Ribosome-binding factor A is a small bacterial protein that helps the small ribosomal subunit mature, and the target here comes from Bacteroidota. Its site is mostly helical: Glu24, Glu27 and Trp28 form one part, the stretch from Lys65 to Gln80 forms another, and Asp91 adjoins them on a strand.

Target sequence: METIKQQRVASVIKRALSEIFVNEAKEWFGDAMITVTVVRVTADLKLAKVYLSIYGIADKNEVLKEIQILKPQIKNLMVQKIRHQLRWMPDLQFFIDDSLDYIEKIDNILNK

The binder is an antibody Fv, with this starting sequence: VH: EVQLQQSGPELVKPGASVKVSCKASGYLEKAPVVYWVKQNHGESLEWIAYIMRFGGAPFYNQKFQGKATVTLDKSSSTAFMHLNSLTSEDSAVYYCARRRLGYFFWGQGTLVTVSA VL: QAVVTQESALTTSPGETVTLTCRSSTGAITEDSQPNWVQEKPDHLFSGLIGVGGTRNPGVPARFSGSLTGDKAVLTITGAQTEDEAIYFCALETTFNIVFGGGTKLTVL

Predicted structure:
């Protein structure tokens, strides 16, 4: 069960990373669409687990690999956006979120 | 083949400035990060800065803040490093490097000689 | 400030396996330190060898491999060749710092 602090930190990180990925995904990864679906912060507030939906490219694992390699740069951009909102900057871990429900939600939005 | 092409050697006087260029072609045109590195006379390497293709301010090694300024022209796929107020301690070979998919690719180096 | 330490020099013979090490003054080298390896050949020719995540750069011979062992990053050359005589640097990258080791001069006799 997440504390109010964990939820607040997760929300701040989710917004910052969503802006970074929306603005930069085409430049990084061609036609891939990258969406931050969930951010979960550990109880000690030292780690944020970031779940991504990657759509529009055949090799999602190559996109995830590049995101993990770019972690120093992604953290730098995130810090530039949110340094005044958080006193402690958690480390990041990135995961693919392939949940069927999320994929169907994206397809419904794109079709209507 | 992919290529990083740096500008040619510079011979300058103390107090002058130089601008080193690094043009990417092919695979490296979209590399997300460009690094600049100094090779000192004793073979040691020092990181100077990096600049991200996708935004944000360049990030500098504190030792080179005020000495180096880096920029990136996306339309020509050319990165630039400007060194000001040169002294003999700035005489070195300067490299750009680009990273894509975890692979590092290095330019051929640019010799800068500050002649007393 | 982090210091990255490598052997200053190593000598090997053609066909031998040689191991180069890379240590950080700030603690164990992990995947988060993003270790990578660069070869410098004569005339200041730098080539990436082992990239972030331990993968060989395109065109790098299979005899080169990178790993994390204990607290160290390790470059292994399995079956060294005379053209492998070079200087080998390791580099570590974190969000706010990039540090090169002093380089290992490998002699192949």
């Amino acid at each position: 069960m997440e504390t109010i602090k964990q939820q607040r930190v997760a929300s701040v990180i989710k917004r910052a990373l969503s802006e970074i990925f929306v603005n930069e995904a085409k430049e990084w990864f061609g036609d891939a669409m990258i969406t931050v679906t969930v951010v979960r912060v550990t109880a000690d507030l030292k780690l944020a687990k970031v779940y991504l939906s990657i759509y529009g490219i055949a090799d999602k694992n190559e996109v995830l690999k590049e995101i993990q390699i770019l972690k120093p740069q992604i953290k730098n951009l995130m810090v530039q956006k949110i340094r005044h909102q958080l006193r402690w900057m958690p480390d990041l871990q990135f995961f693919i979120d392939d949940s069927l429900d999320y994929i169907e939600k994206i397809d419904n939005i794109l079709n209507k | 083949e992919v290529q990083l092409q740096q500008s040619g050697p510079e011979l300058v006087k103390p107090g002058a400035s130089v601008k080193v260029s690094c043009k990417a072609s092919g695979y490296l045109e979209k590399a997300p990060v460009v690094y600049w590195v100094k090779q000192n006379h004793g073979e040691s390497l020092e990181w100077i800065a990096y600049i991200m293709r996708f935004g944000g301010a360049p990030f500098y090694n504190q030792k080179f803040q005020g000495k180096a300024t880096v920029t990136l022209d996306k339309s020509s796929s050319t990165a630039f490093m400007h060194l000001n107020s040169l002294t003999s301690e700035d005489s070195a070979v300067y490299y750009c490097a680009r990273r894509r998919l975890g692979y590092f690719f290095w330019g051929q180096g640019t010799l800068v000689t500050v002649s007393a | 400030q982090a210091v990255v330490t490598q052997e200053s020099a190593l000598t090997t013979s053609p066909g031998e396996t040689v191991t180069l090490t890379c240590r950080s003054s700030t603690g164990a080298i992990t995947e988060d330190s993003q270790p990578n390896w660069v070869q410098e050949k004569p005339d200041h020719l730098f080539s990436g060898l082992i990239g972030v995540g331990g993968t060989r750069n395109p065109g790098v011979p299979a005899r080169f491999s990178g790993s994390l062992t204990g607290d160290k990053a390790v470059l292994t050359i399995t079956g060294a060749q005379t053209e492998d005589e070079a200087i080998y640097f390791c580099a570590l990258e974190t969000t706010f710092n990039i540090v090169f080791g002093g380089g290992t001069k490998l002699t192949v006799l």

Heavy and light chain residues carry the prefixes H: and L:, and target residues have none. Numbering runs sequentially along each chain, not by an antibody scheme. All structures and outcomes are computed, and none has been checked by experiment. Each mutant is made from the best design so far and compared with it.

We begin in CDR-L3 with L:Glu93Ala. The glutamate rests against Pro72 and hydrogen bonds to Gln73. This mutant is a poorer predicted binder. Alanine makes no lasting contact, and L:Thr95 loses Asn76 as well. The position probably needs both the reach and the hydrogen bond acceptor that glutamate supplies.

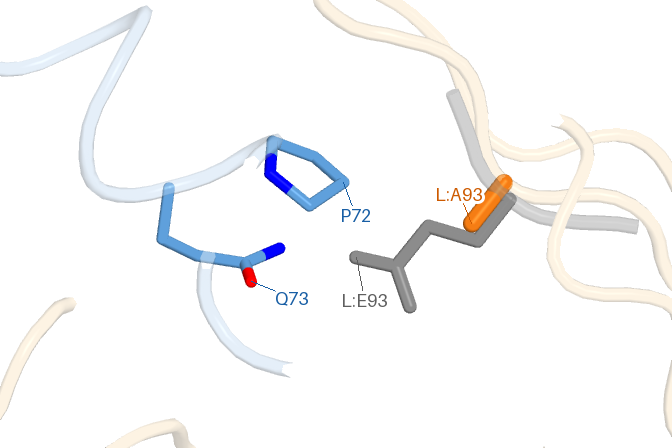
L:Glu93Ala beside Pro72 and Gln73, with the old side chain in gray, the new one in orange and target residues in blue. The close-ups each come from a single predicted structure, whose polar contacts are dashed; the text goes by what most predictions agree on, which may be fewer bonds.

H:Arg53Tyr, in CDR-H2, replaces an arginine that forms a salt bridge with Glu27. Predicted binding is about the same. Tyrosine only grazes Glu27, two CDR-H3 contacts lapse, and the H:Ala57 backbone gains a hydrogen bond to Gln80. The salt bridge may be worth little, as exposed ion pairs often are, or the new bond may offset its loss. Arginine stays.

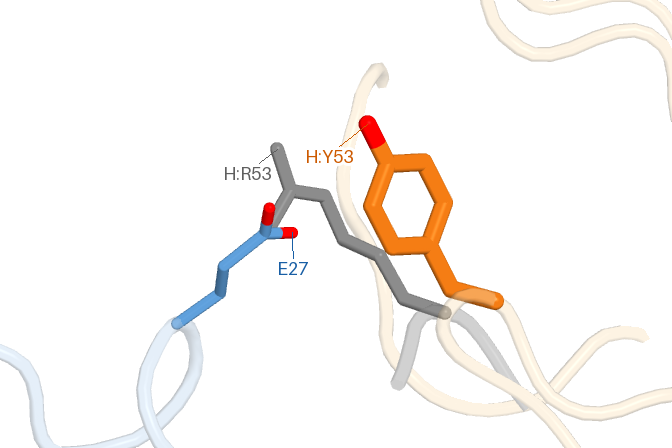
H:Arg53Tyr next to Glu27.

The next mutant pairs H:Arg53Lys with H:Phe54Leu. Beside the arginine's salt bridge, the phenylalanine nestles among Glu24, Trp28, Leu70 and Leu77. The result is a poorer predicted binder. Lysine preserves the bridge, but leucine misses Trp28 and Leu70. Thinner hydrophobic packing is a plausible cause, although the mutations are not tested separately.

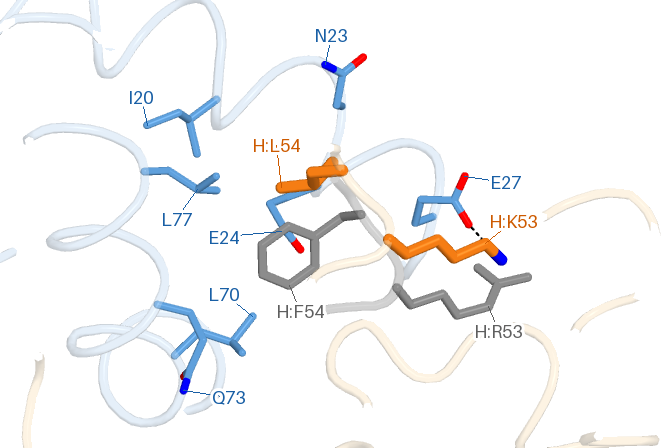
H:Phe54Leu and H:Arg53Lys among target residues including Glu24, Glu27, Leu70 and Leu77.

H:Tyr35Thr and H:Phe54His change a CDR-H1 tyrosine that brushes Gln73 and that same phenylalanine. Together they make a poorer predicted binder. Threonine has no stable contact, and histidine leaves the hydrophobic patch to lie against Glu27. The more polar ring may suit the patch less well, or the missing tyrosine may matter.

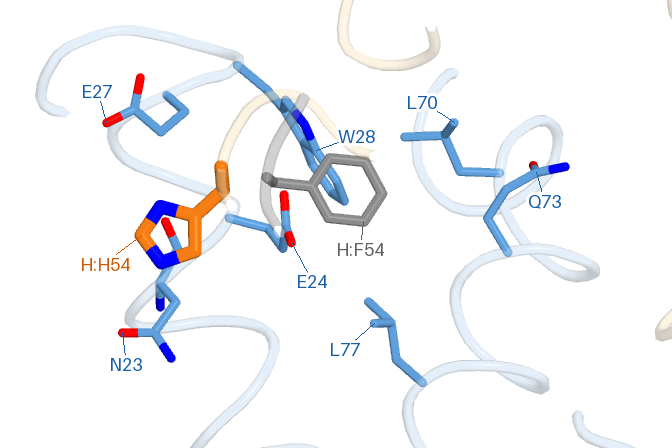
H:Phe54His with Glu24, Glu27, Trp28, Leu70, Leu77 and their neighbors.

Now combine H:Arg100Asn, H:Leu101Tyr and L:Thr95Ile. In CDR-H3, the arginine skims Glu66, while the leucine leans on it and hydrogen bonds to it through the backbone. The threonine lies against Lys75 and Asn76. This is a poorer predicted binder. Asparagine makes no firm contact, tyrosine touches Glu66 without the bond, isoleucine retains only Lys75, and L:Phe96 loses Val79. Removing a hydroxyl beside polar residues could be costly, but it is just one candidate.

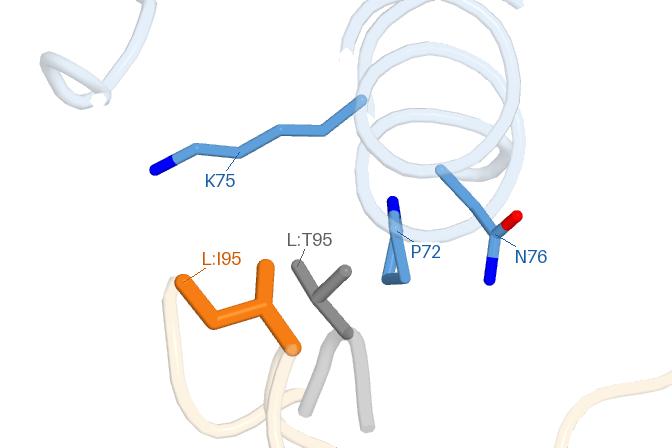
L:Thr95Ile near Pro72, Lys75 and Asn76.

H:Tyr35Lys, H:Gly56Tyr and H:Leu101Phe alter residues that respectively graze Gln73, graze Leu77 and hold Glu66. The mutant is a far poorer predicted binder. It cannot be placed on the target with confidence, so there are no contacts to interpret. A charge near the heavy–light interface or a ring in place of a loop glycine could each be disruptive.

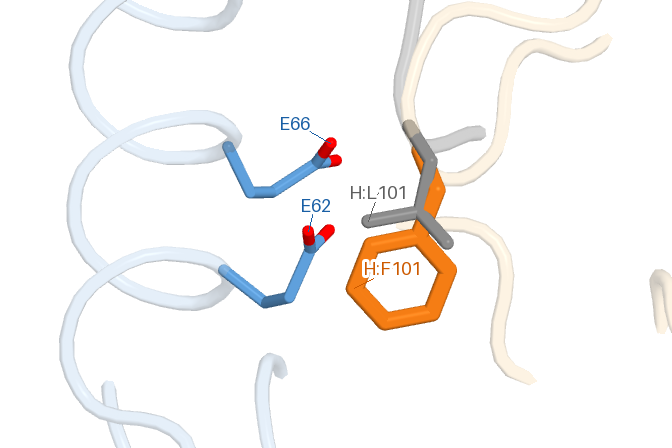
H:Leu101Phe near Glu62 and Glu66.

L:Thr55Glu changes a CDR-L2 residue in marginal contact with Lys65. It leaves predicted binding essentially unchanged. The glutamate also stays at the fringe of Lys65 and forms no salt bridge, so a nearby opposite charge is apparently not enough. Threonine is retained.

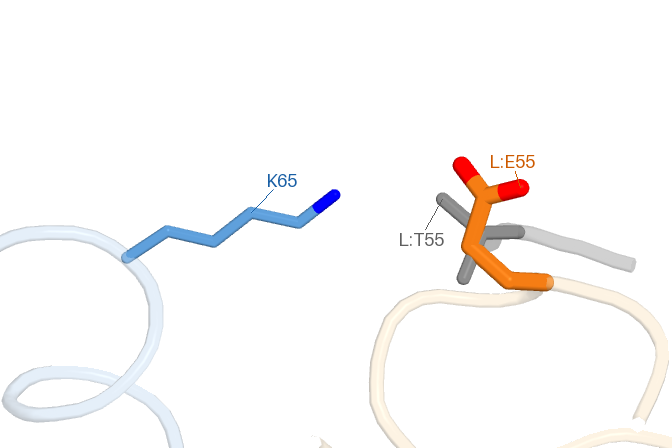
L:Thr55Glu beside Lys65.

Consider H:Pro32Ala, H:Tyr50Phe and H:Gly102Ser together. The proline sits on Leu70, the tyrosine on Gln73, and the glycine lightly meets Glu66 and Ile69. We get a poorer predicted binder. Alanine scarcely reaches Leu70, phenylalanine shifts to Asn76, serine just brushes Ile69, and H:Leu101 loses its bond to Glu66. New contacts with Asn76 and Gln80 seem not to compensate, though no single mutation can be blamed.

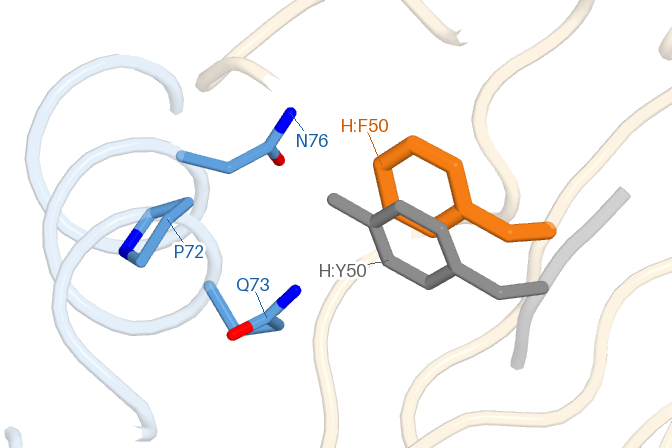
H:Tyr50Phe with Pro72, Gln73 and Asn76.

H:Gly56Pro and L:Phe96Ile replace the glycine near Leu77 and a CDR-L3 ring that covers Val79. A poorer predicted binder results. Neither new residue settles against the target, and L:Thr95 loses Lys75. Isoleucine may be too short to reach Val79, and proline may forbid a backbone shape that glycine allows.

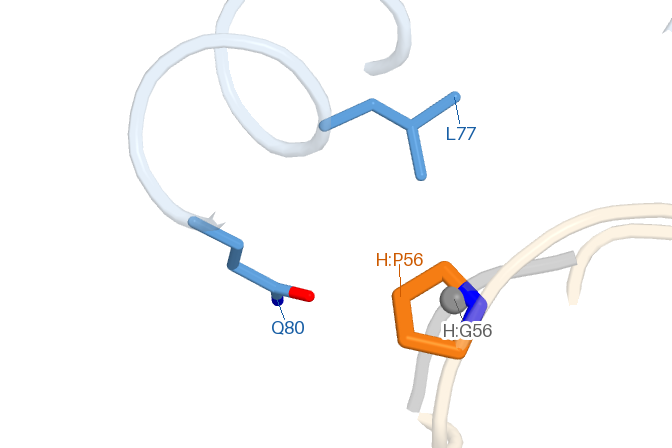
H:Gly56Pro near Leu77 and Gln80.

H:Leu101Tyr now comes alone, replacing the leucine that holds Glu66. As a predicted binder it is neither better nor poorer, and it is not kept. Tyrosine again touches Glu66 without the backbone bond, and L:Phe96 again loses Val79. The earlier triple mutant therefore probably suffered from H:Arg100Asn, L:Thr95Ile or the combination.

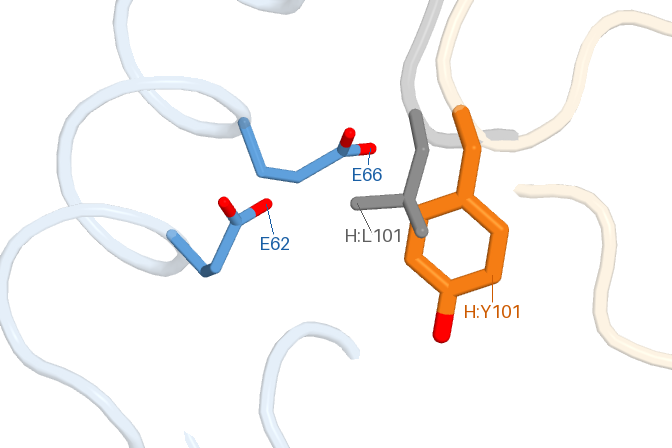
H:Leu101Tyr near Glu62 and Glu66.

H:Leu101Gly removes that side chain from Glu66 altogether. This mutant is a better predicted binder and becomes the best design so far. Glycine only skims Glu66 and Ile69, while H:Pro32 gains Trp28 and H:Ala57 bonds to Gln80. Both gains also occur in poorer mutants, so the contacts do not fully explain the result. Holding Glu66 appears dispensable, and the loop may settle more easily without it.

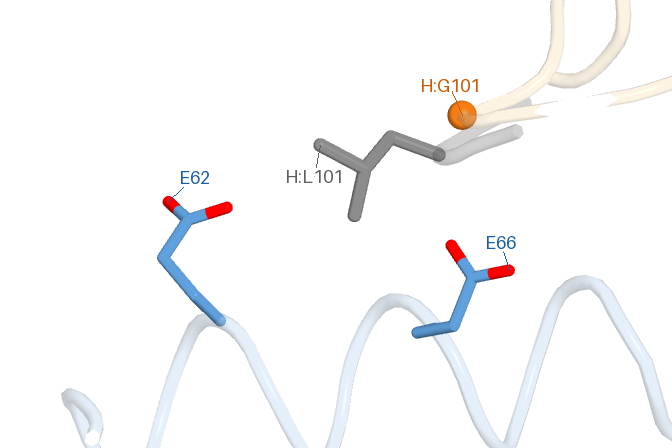
H:Leu101Gly near Glu62 and Glu66.

On that background, H:Gly101Arg and H:Tyr103Leu change the glycine, with its faint contacts, and a tyrosine with no regular target partner. The pair gives a better predicted binder, and both are carried forward. Arginine reaches Trp28, the leucine makes no lasting contact, and H:Phe59 and H:Arg99 lose Asn76 and Ile69, respectively. Arginine often lies favorably against aromatic rings, but the leucine could also help by reshaping the loop. Smallness is evidently not required at H:101.

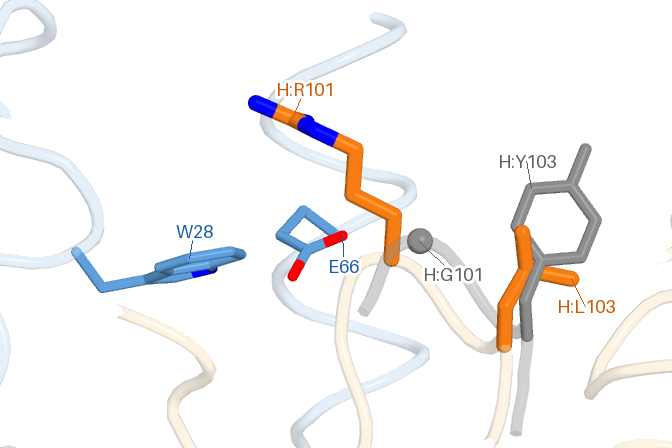
H:Gly101Arg and H:Tyr103Leu with Trp28 and Glu66.

H:Lys30Arg and H:Met52Leu replace a lysine at the edge of Glu27 and Trp28 and a methionine pressed against Gln73 and Leu77. The combination is a poorer predicted binder. Arginine only brushes Glu27, while leucine keeps the methionine's partners. H:Phe59 gains Asn76 and Gln80, but L:Thr95 loses Pro72 and Asn76. These mixed shifts offer no clear explanation.

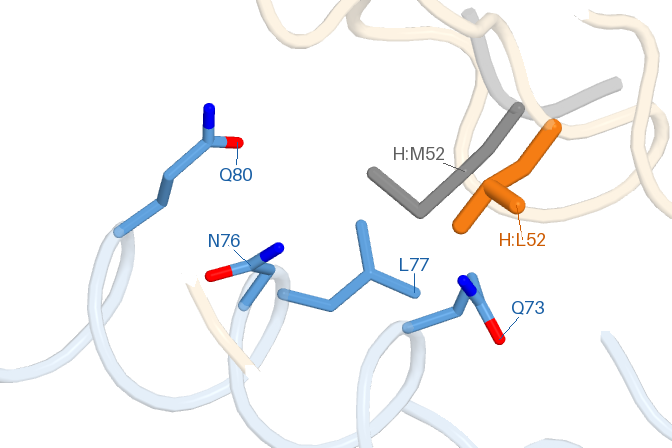
H:Met52Leu with Gln73, Asn76, Leu77 and Gln80.

H:Met52Leu returns with H:Phe54Pro and H:Pro58Ala. The methionine touches Gln73 and Leu77, the phenylalanine by now touches Glu24, Ala25 and Leu77, and the proline has no steady partner. Here we obtain a better predicted binder, and all three mutations are kept. Leucine adds Trp28 to the methionine's contacts, H:Pro54 rests on Glu27, and alanine grazes Gln80. The H:Arg53 backbone bonds to Trp28, and H:Phe59 gains Asn76 and Leu77. Changing where the proline sits may reshape CDR-H2 so that other residues cover the hydrophobic patch, making the ring at H:54 unnecessary. The credit belongs to the set.

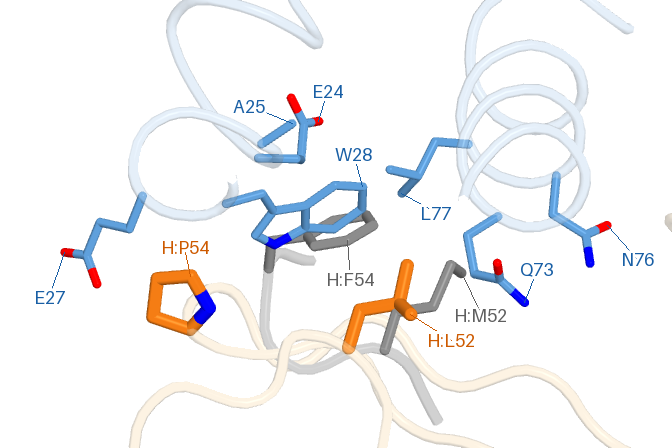
H:Phe54Pro and H:Met52Leu among target residues including Glu27, Trp28, Gln73 and Leu77.

H:Val33Asn changes a CDR-H1 valine that sits against Gln73. The mutant is a far poorer predicted binder, with no reliable placement on the target. Asparagine is similar in size but polar, so the valine probably provides nonpolar packing or loop support, despite having a polar partner. Valine stays.

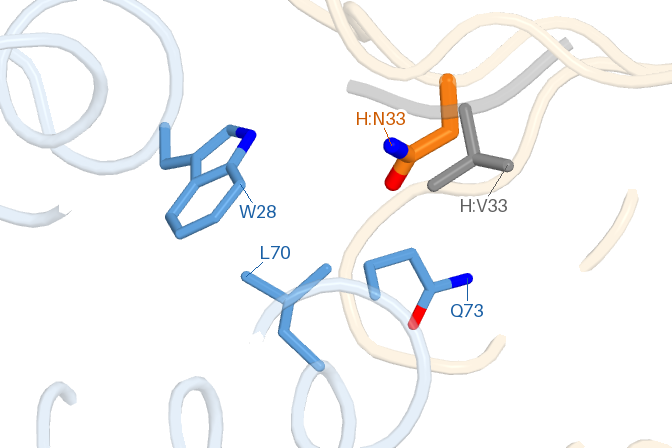
H:Val33Asn with Trp28, Leu70 and Gln73.

The best design overall carries H:Met52Leu, H:Phe54Pro, H:Pro58Ala, H:Leu101Arg and H:Tyr103Leu. It is a far better predicted binder than the starting antibody, and its interface is modelled with confidence.

Final sequence: VH: EVQLQQSGPELVKPGASVKVSCKASGYLEKAPVVYWVKQNHGESLEWIAYILRPGGAAFYNQKFQGKATVTLDKSSSTAFMHLNSLTSEDSAVYYCARRRRGLFFWGQGTLVTVSA VL: QAVVTQESALTTSPGETVTLTCRSSTGAITEDSQPNWVQEKPDHLFSGLIGVGGTRNPGVPARFSGSLTGDKAVLTITGAQTEDEAIYFCALETTFNIVFGGGTKLTVL

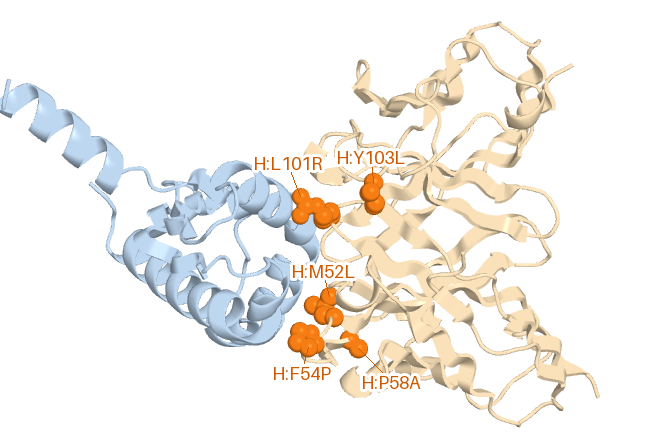
The final complex, with the target in pale blue, the binder in pale orange and side chains that differ from the start as orange spheres.

What does this target want? The predictions favor a close fit around Gln73, with packing from H:Val33, H:Tyr50 and H:Leu52 and hydrogen bonds from H:Arg99 and L:Glu93. A nonpolar residue at H:33 and a long acceptor at L:93 have the most direct support.

On Trp28, Leu70 and Leu77, the predictions favor hydrophobic cover, shared among H:Pro32, H:Leu52 and H:Phe59, with H:Pro54 and H:Arg53 beside Glu27. Along the rest of the site, the model matches polar with polar and nonpolar with nonpolar. L:Asp32 pairs with Lys71, L:Gln34 bonds to the backbone of Gln68 and Ile69, and L:Thr95 bonds to Lys75 and Asn76, while L:Val52 covers Ile69 and L:Phe96 covers Val79. Glycine, or arginine together with H:Leu103, is preferred to leucine at H:101, although the arginine's contact with Trp28 does not persist in the final model.

The predictions disfavor asparagine at H:33 and alanine at L:93, and show no gain from glutamate near Lys65 or tyrosine against Glu66. Replacing H:Tyr35 or H:Gly56, or putting leucine or histidine at H:54, also calls for caution, though those mutations appear only in combination with others.